Researcher: The target is an anaerobic benzoate catabolism transcriptional regulator from Coriobacteriia, possibly just one domain of it, and the binder is a nanobody.

Target sequence: MDESRFRNTRIELGSTIKRLRVAQGLSQRKLALMIGMDYSYICNIENGRANASIDALLKIADGLGVRLRDLIP

Starting nanobody: QVQLVESGGALVQPGGSLRLSCAASGFTVSSYKMSWYRQAPGKEREWVAAIGRLTGRISYEDSVKGRFTISRDDARNTVYLQMNSLKPEDTAVYYCARPALTSSSPELYWGQGTQVTVSS

In silico complex, binder last:
């Protein structure tokens, strides 16, 4: 099992979320409010530090107005 | 082509109410996350309220929660923002927005905006 590949995938996922959020003029705090998610969890997901659940990713996708597949590397 | 036309902005006194409308064409509003943003003079555009596609979740920025209500009329392809207990700090141009999802930029489609002015 390639652990560095898992970390790299989480970093890519987080970078996509950040790019979409910033393009929509949203702070992490405002995205958290929009989707009802903990601010620190969003921060950790964006920085590739969290193993985000599929439900968390679905909430983020809905808040950003994209499909889940648009978040996945 | 995608178009968003905001209307209903007016001059009102503090404590007053207004209902903004966002008429959409070129897409079905129920198929997308729809949002209201506002831009006060000298400030950047800020998110105000959203109604989600996937979950149908309604959400508000803290300063408007309890005073503003976002809604959607699928038959009229229109999104609304009911604004009650208006304050001078709500003075702004209000924009309706939809995700664009283009390969070059994940920007939002905006309308031209509608001016809301709250003053005595």
């Amino acid at each position: 099992m390639d652990e560095s590949r898992f970390r790299n995938t989480r970093i890519e996922l987080g970078s996509t979320i950040k790019r979409l959020r910033v393009a929509q003029g949203l702070s992490q705090r405002k995205l958290a409010l929009m989707i009802g998610m903990d601010y620190s969890y969003i921060c950790n997901i964006e920085n590739g530090r969290a193993n985000a659940s599929i439900d968390a990713l679905l909430k983020i996708a809905d808040g950003l107005g994209v499909r889940l597949r648009d978040l996945i590397p | 082509q995608v178009q968003l036309v905001e209307s209903g902005g007016a001059l009102v006194q503090p404590g007053g109410s207004l209902r903004l409308s966002c008429a959409a064409s070129g897409f079905t509003v129920s198929s997308y996350k729809m949002s209201w943003y506002r831009q006060a003079p000298g400030k950047e555009r800020e998110w105000v309220a959203a109604i989600g596609r996937l979950t149908g979740r309604i959400s508000y920025e803290d300063s408007v929660k309890g005073r503003f209500t976002i809604s959607r009329d699928d038959a009229r392809n229109t999104v609304y923002l009911q604004m009650n207990s208006l304050k001078p700090e709500d003075t702004a141009v209000y924009y309706c927005a939809r995700p664009a999802l283009t390969s070059s930029s994940p920007e939002l489609y905006w309308g031209q905006g509608t001016q809301v002015t709250v003053s005595s």

What is the site like?

Modeller: It is mostly helical, with hydrophobic residues such as Leu33 and Met34 among polar ones such as Gln24 and Lys30. The nanobody's framework Trp47 lies against the target's Leu26, Lys30, Leu33 and Met34, and all three CDR loops make contact. Numbering is sequential along each chain and follows no antibody scheme. All structures and binding changes here are computed predictions, not laboratory measurements.

Researcher: Consider mutating the nanobody's lysine 33 to tyrosine, leucine 54 to valine and serine 59 to tyrosine. Does that raise, lower or preserve binding?

Modeller: It lowers predicted binding. Originally, Lys33 and Ser59 both touch the target's Met34 and hydrogen-bond to target backbone, while Leu54 has no stable contact. The mutant cannot be placed reliably, so crowding by the tyrosines is only a guess. The starting nanobody remains the working design.

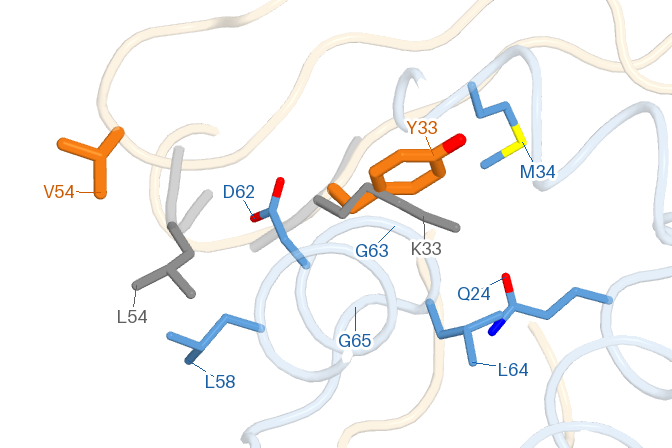
Lysine 33 to tyrosine and leucine 54 to valine, with old side chains gray, new ones orange and target residues, including Met34 and Gly63, blue. Each close-up shows one of several predicted models, with close polar atoms joined by dashes; the text goes by what most predictions agree on, which may be fewer bonds.

Researcher: Does binding survive serine 31 to asparagine intact?

Modeller: Yes, it is predicted to hold. Neither side chain at this CDR1 position engages the target steadily. A salt bridge from the nanobody's Asp62 to the target's Arg29 disappears at no evident cost. The mutation is not kept.

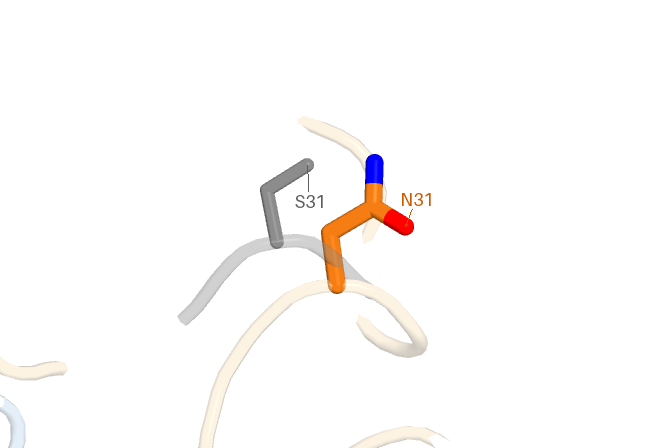
Serine 31 to asparagine, with no target residue near enough to draw.

Researcher: With glycine 52 to histidine, proline 106 to tyrosine and leucine 108 to asparagine, is binding tightened or loosened?

Modeller: Seemingly neither, in the prediction. In CDR2, His52 gains contact with the target's Met34 and Gly63. In CDR3, Tyr106 trades the target's Leu20 and Ala23 for packing and a hydrogen bond with Arg19, while Asn108 still meets the target's Gln24. Elsewhere, one salt bridge replaces another and the nanobody's Ser59 loses its hydrogen bond. Gains and losses may cancel, and none of these mutations carries forward.

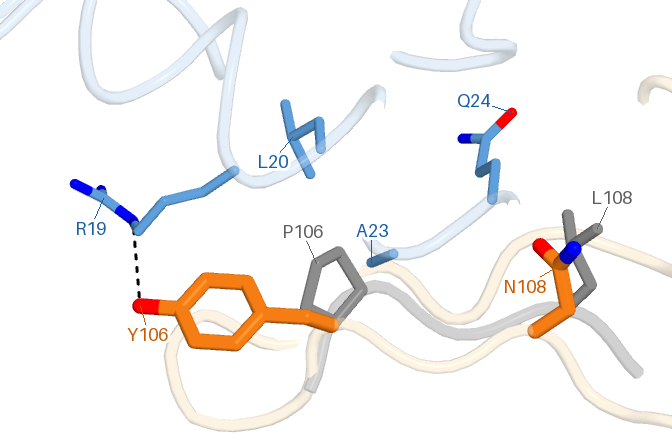
Proline 106 to tyrosine and leucine 108 to asparagine, with target Arg19, Leu20, Ala23 and Gln24.

Researcher: Take glycine 52 to glutamine, serine 59 to arginine and leucine 101 to histidine. Does binding rise, fall or hold?

Modeller: It is predicted to fall, so the working design stands. Of the original residues, only Ser59 is well engaged, at the target's Met34; Leu101 merely grazes the target's Gly65 and Val66. Arginine may be too long to replace that serine, but there is no trustworthy mutant structure, and no single mutation can be blamed.

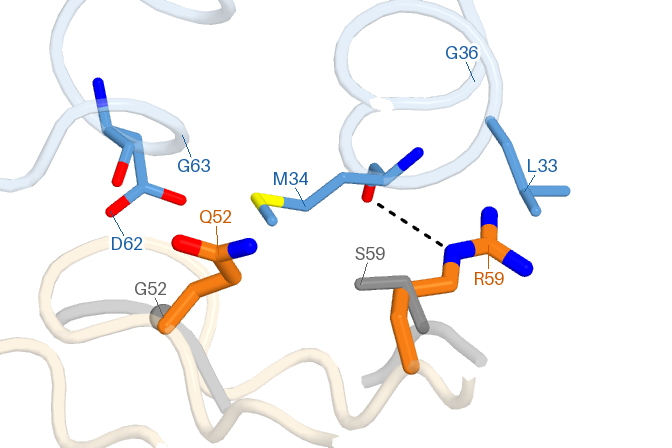
Serine 59 to arginine and glycine 52 to glutamine, with target residues including Met34 and Asp62.

Researcher: Does binding withstand lysine 33 to threonine, leucine 54 to tyrosine and proline 99 to methionine?

Modeller: Yes, computed binding is about the same. Thr33 gives up the target's Met34 and Gly63 and hydrogen-bonds to its Asp62 backbone. The longer Met99 keeps proline's contact with the target's Gly65 and adds Gln24 and Leu64, perhaps compensating. Tyr54 finds no steady partner. This design is set aside.

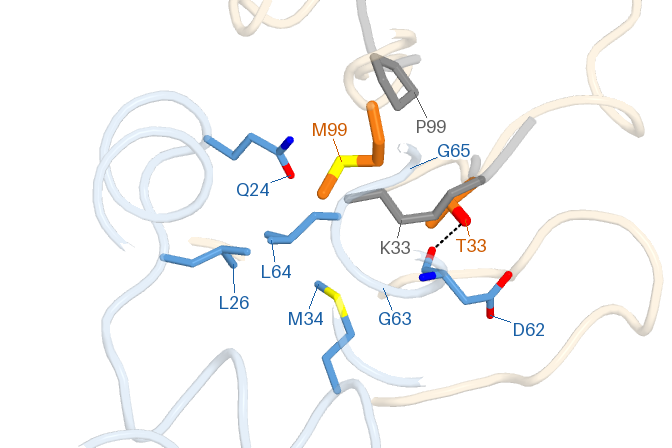
Lysine 33 to threonine and proline 99 to methionine, with target residues including Gln24, Asp62 and Gly65.

Researcher: With lysine 33 to histidine alone, is binding tighter or looser?

Modeller: Tighter, by the look of the prediction. His33 rests against the target's Gly63, without lysine's hydrogen bond there or its contact with Met34. A compact ring may be easier to seat than a flexible charged chain, but the contacts do not explain the gain. His33 enters the working design.

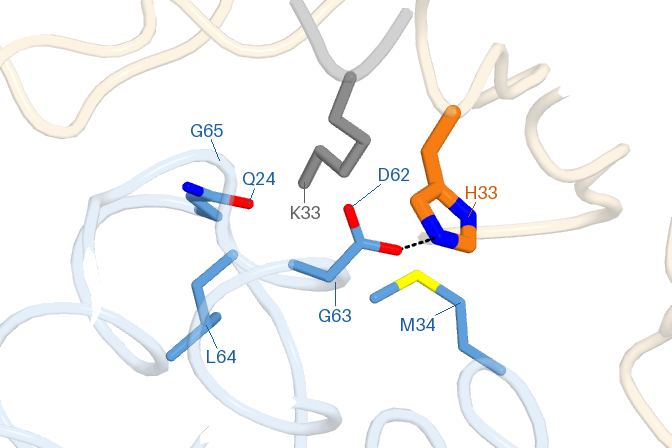
Lysine 33 to histidine, with target residues including Met34 and Gly63.

Researcher: Consider serine 59 to tyrosine by itself. Does it raise, lower or preserve binding?

Modeller: It lowers modelled binding. Tyr59 still touches the target's Met34 and adds a hydrogen bond to its Asp62, but the nanobody shifts. His33 slides from the target's Gly63 to Gly65, and the nanobody's Arg57 loses the target's Leu33 and Ile35. The large ring apparently fits only by displacing its neighbours, so Ser59 stays.

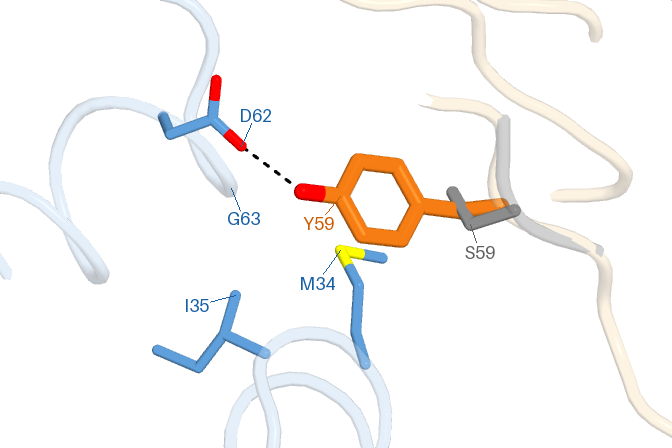
Serine 59 to tyrosine, with the old binder laid onto the new pose beside target Met34, Ile35, Asp62 and Gly63.

Researcher: Does binding survive glycine 52 to leucine intact?

Modeller: Yes, and it is predicted to improve greatly. Where glycine has no lasting contact, Leu52 nestles against the target's Met34, Ile35, Asp62 and Gly63. The backbones of the nanobody's Arg53 and Thr55 also gain hydrogen bonds to the target's Asp62, although Leu101 leaves the target's Gly65. Leucine probably fills a partly hydrophobic gap and settles CDR2. It joins His33 in the working design.

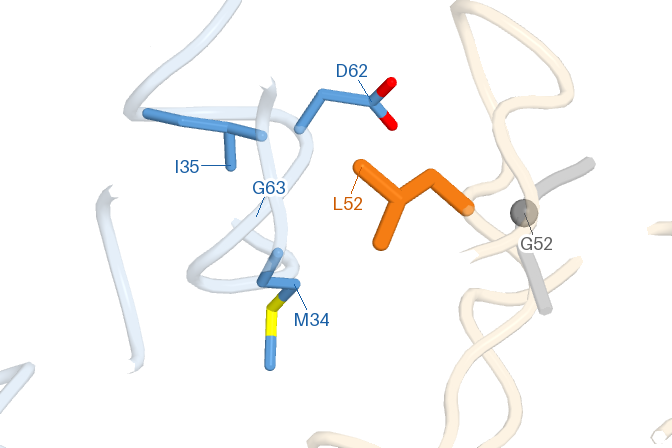
Glycine 52 to leucine, with target Met34, Ile35, Asp62 and Gly63.

Researcher: Does serine 104 to glycine tighten or loosen binding?

Modeller: Neither, as modelled. This CDR3 position has no persistent target contact before or after, so the hydroxyl seems dispensable. The working design keeps serine.

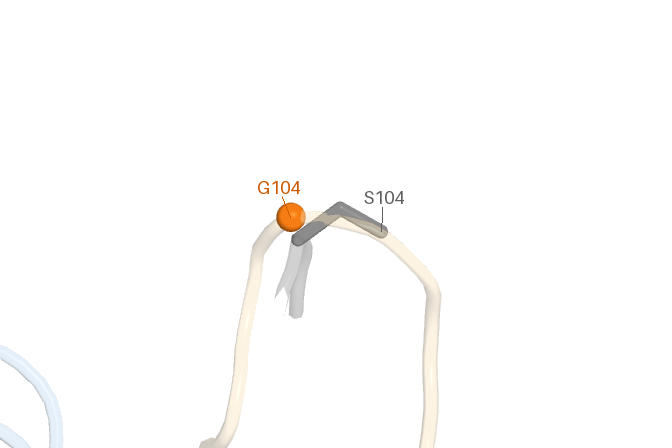
Serine 104 to glycine, with no target residue close enough to show.

Researcher: Consider leucine 52 to isoleucine. Does binding rise, fall or hold?

Modeller: Predicted binding falls sharply. Ile52 retains only the target's Met34. The nanobody's Arg53 and Leu54 lose their backbone hydrogen bonds to the target's Asp62, and a new salt bridge from Arg53 to that aspartate does not make up the loss. Isoleucine is just as hydrophobic but branches nearer the backbone, which suggests that shape matters here. Leu52 stays.

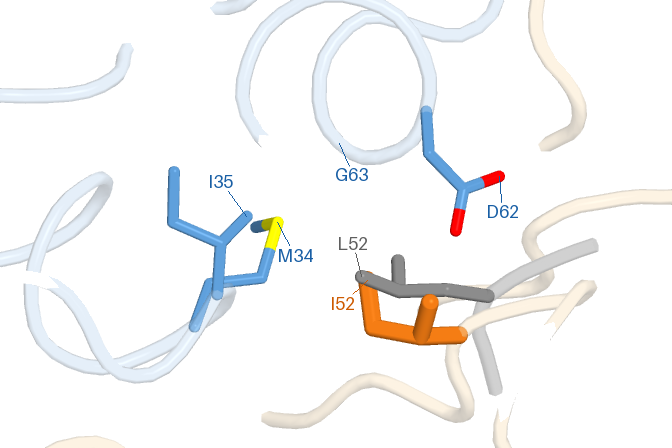
Leucine 52 to isoleucine, with target Met34, Ile35, Asp62 and Gly63.

Researcher: Does binding come through leucine 52 to histidine intact?

Modeller: No, it weakens greatly in the prediction. His52 touches and hydrogen-bonds to the target's Asp62 but abandons Met34, Ile35 and Gly63. The backbone bonds from the nanobody's Arg53 and Leu54 vanish again. A polar ring seems a poor substitute for leucine's packing, which fits the lack of gain in the earlier design containing His52. Leucine is retained.

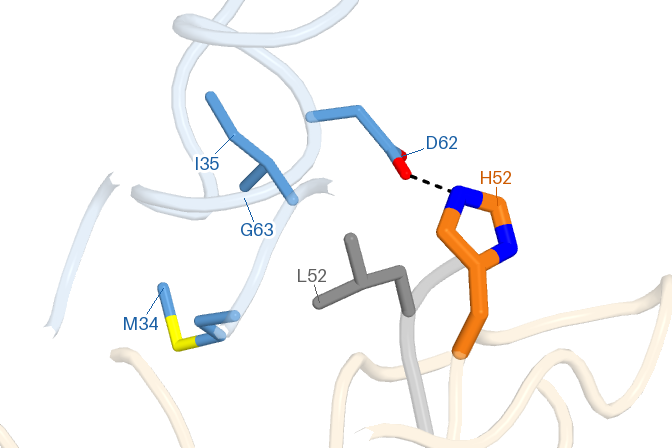
Leucine 52 to histidine, with target Met34, Ile35, Asp62 and Gly63.

Researcher: With arginine 53 to lysine, is binding tightened or loosened?

Modeller: Seemingly neither, as computed. Position 53 bonds to the target's Asp62 through its backbone, which lysine supplies equally well. The nanobody's Ser103 picks up the target's Asp70 without clear benefit, and Arg53 remains.

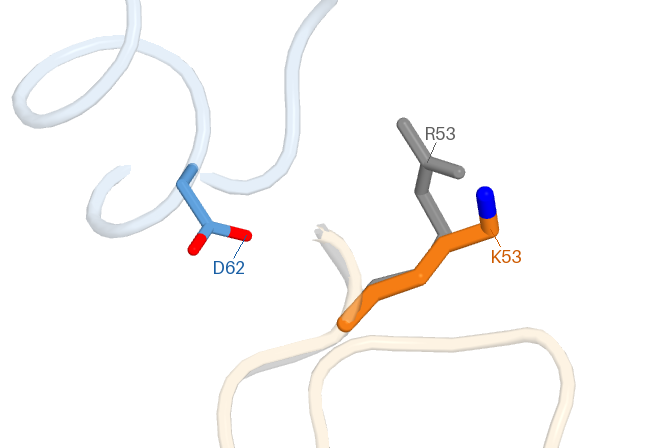
Arginine 53 to lysine, with target Asp62.

Researcher: Take threonine 55 to serine. Does it raise, lower or preserve binding?

Modeller: It preserves predicted binding. Both residues hydrogen-bond to the target's Asp62 through backbone and hydroxyl, so threonine's methyl group appears to add little. The working design is unchanged.

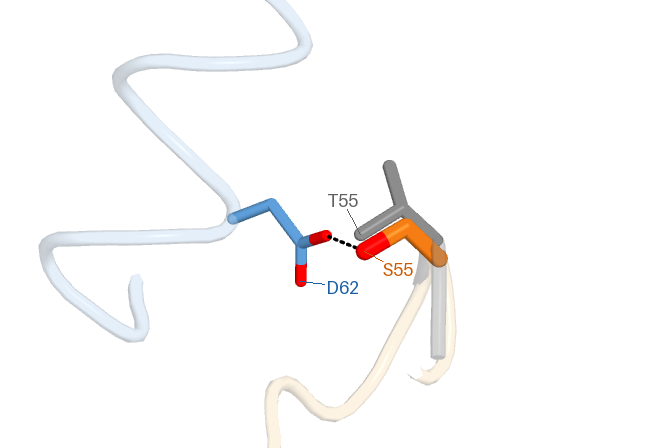
Threonine 55 to serine, with target Asp62.

Researcher: Does binding survive histidine 33 to lysine, serine 104 to glycine and proline 106 to leucine together?

Modeller: Yes, and the prediction improves. Lys33 keeps the contacts that histidine now makes with the target's Met34 and Gly63, adding Gly65 and a hydrogen bond to Gln24. Leu106 covers the target's Leu20 and Ala23, as proline does, and extends to Gln24, while Gly104 just brushes the target's Arg19. The nanobody's Leu101 gains the target's Asp70, but its Glu46 loses a salt bridge, Ser59 a hydrogen bond, and Leu52 its contact with the target's Ile35.

Lysine fares worse than histidine before Leu52 arrives, so either its surroundings now suit it or the accompanying mutations outweigh it. Gly104 alone is neutral, but the credit cannot be assigned. All three enter the working design.

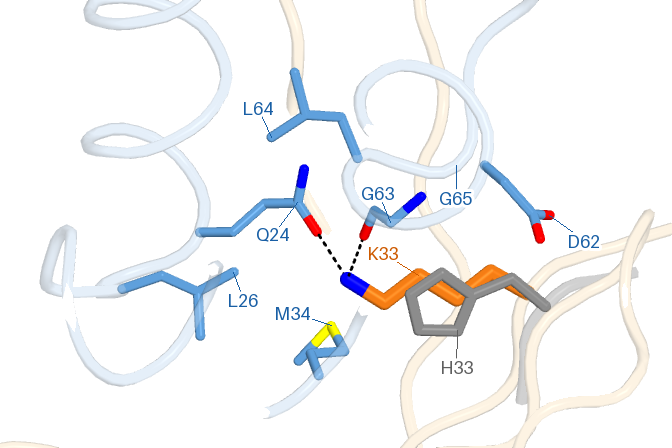
Histidine 33 to lysine, with target residues including Gln24, Met34, Gly63 and Gly65.

Researcher: With alanine 50 to glutamate, leucine 54 to arginine and leucine 101 to tyrosine, is binding tightened or loosened?

Modeller: Greatly loosened, according to the prediction. Beforehand, Ala50 touches the target's Met34, Leu54 its Asp62, and Leu101 its Val66 and Asp70. The mutant has no dependable placement. Burying a glutamate's charge against methionine could be costly, but either of the other mutations might be responsible. None is adopted.

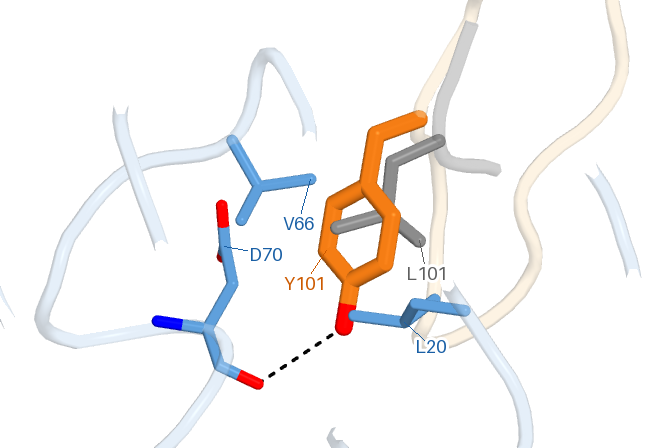
Leucine 101 to tyrosine, with target Leu20, Val66 and Asp70.

Researcher: Consider leucine 52 to isoleucine in the current working design. Does it raise, lower or preserve binding?

Modeller: It lowers predicted binding, though less steeply than before. Ile52 holds the target's Met34 and Asp62 but misses Gly63, while the nanobody's Tyr37 gains packing against the target's Gln24. The CDR2 backbone bonds survive this time, which may explain the smaller penalty. Leu52 stays.

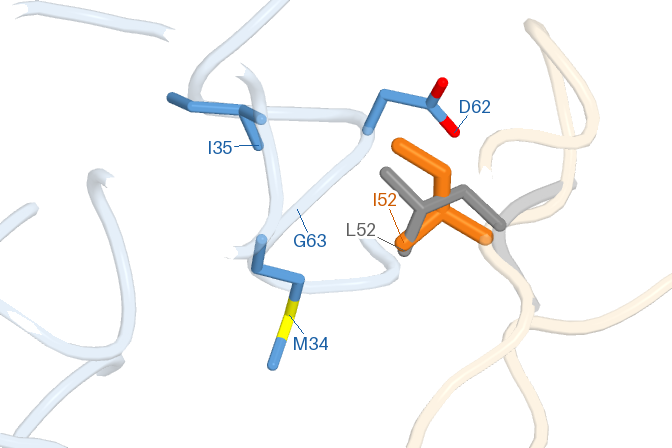
Leucine 52 to isoleucine, beside target Met34, Ile35, Asp62 and Gly63.

Researcher: Which design comes out best overall?

Modeller: The one carrying glycine 52 to leucine, serine 104 to glycine and proline 106 to leucine, with position 33 back at lysine. Its interface is confidently modelled, and its predicted binding is far better than the starting nanobody's.

Final sequence: QVQLVESGGALVQPGGSLRLSCAASGFTVSSYKMSWYRQAPGKEREWVAAILRLTGRISYEDSVKGRFTISRDDARNTVYLQMNSLKPEDTAVYYCARPALTSGSLELYWGQGTQVTVSS

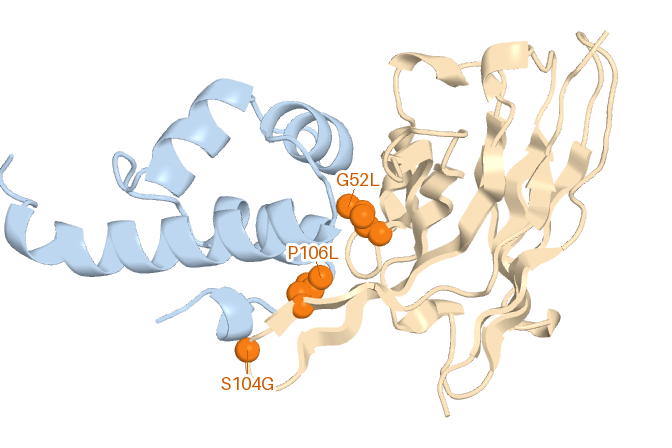
The whole final complex, with the target pale blue, the binder pale orange and side chains that differ from the start as orange spheres.

Researcher: So what does this target want from a binder?

Modeller: The predictions chiefly favor leucine at binder position 52, against the target's Met34, Asp62 and Gly63, with the backbone of binder residues 53 to 55 hydrogen-bonded to that aspartate. Arginine or lysine serves at 53, and threonine or serine at 55. Around the target's Met34, the best design has aromatic Trp47, small Ala50 and Ser59, and Lys33, where histidine also works. Its CDR3 leucines at 101, 106 and 108 extend the nonpolar packing, though none is tested alone.

The predictions disfavor glycine, isoleucine or histidine at 52 and bulky tyrosine at 59. Arginine at 59 and glutamate at 50 are suspect too, but appear only in combinations. A new hydrogen bond or salt bridge is not expected to help if it costs the close fit of CDR2.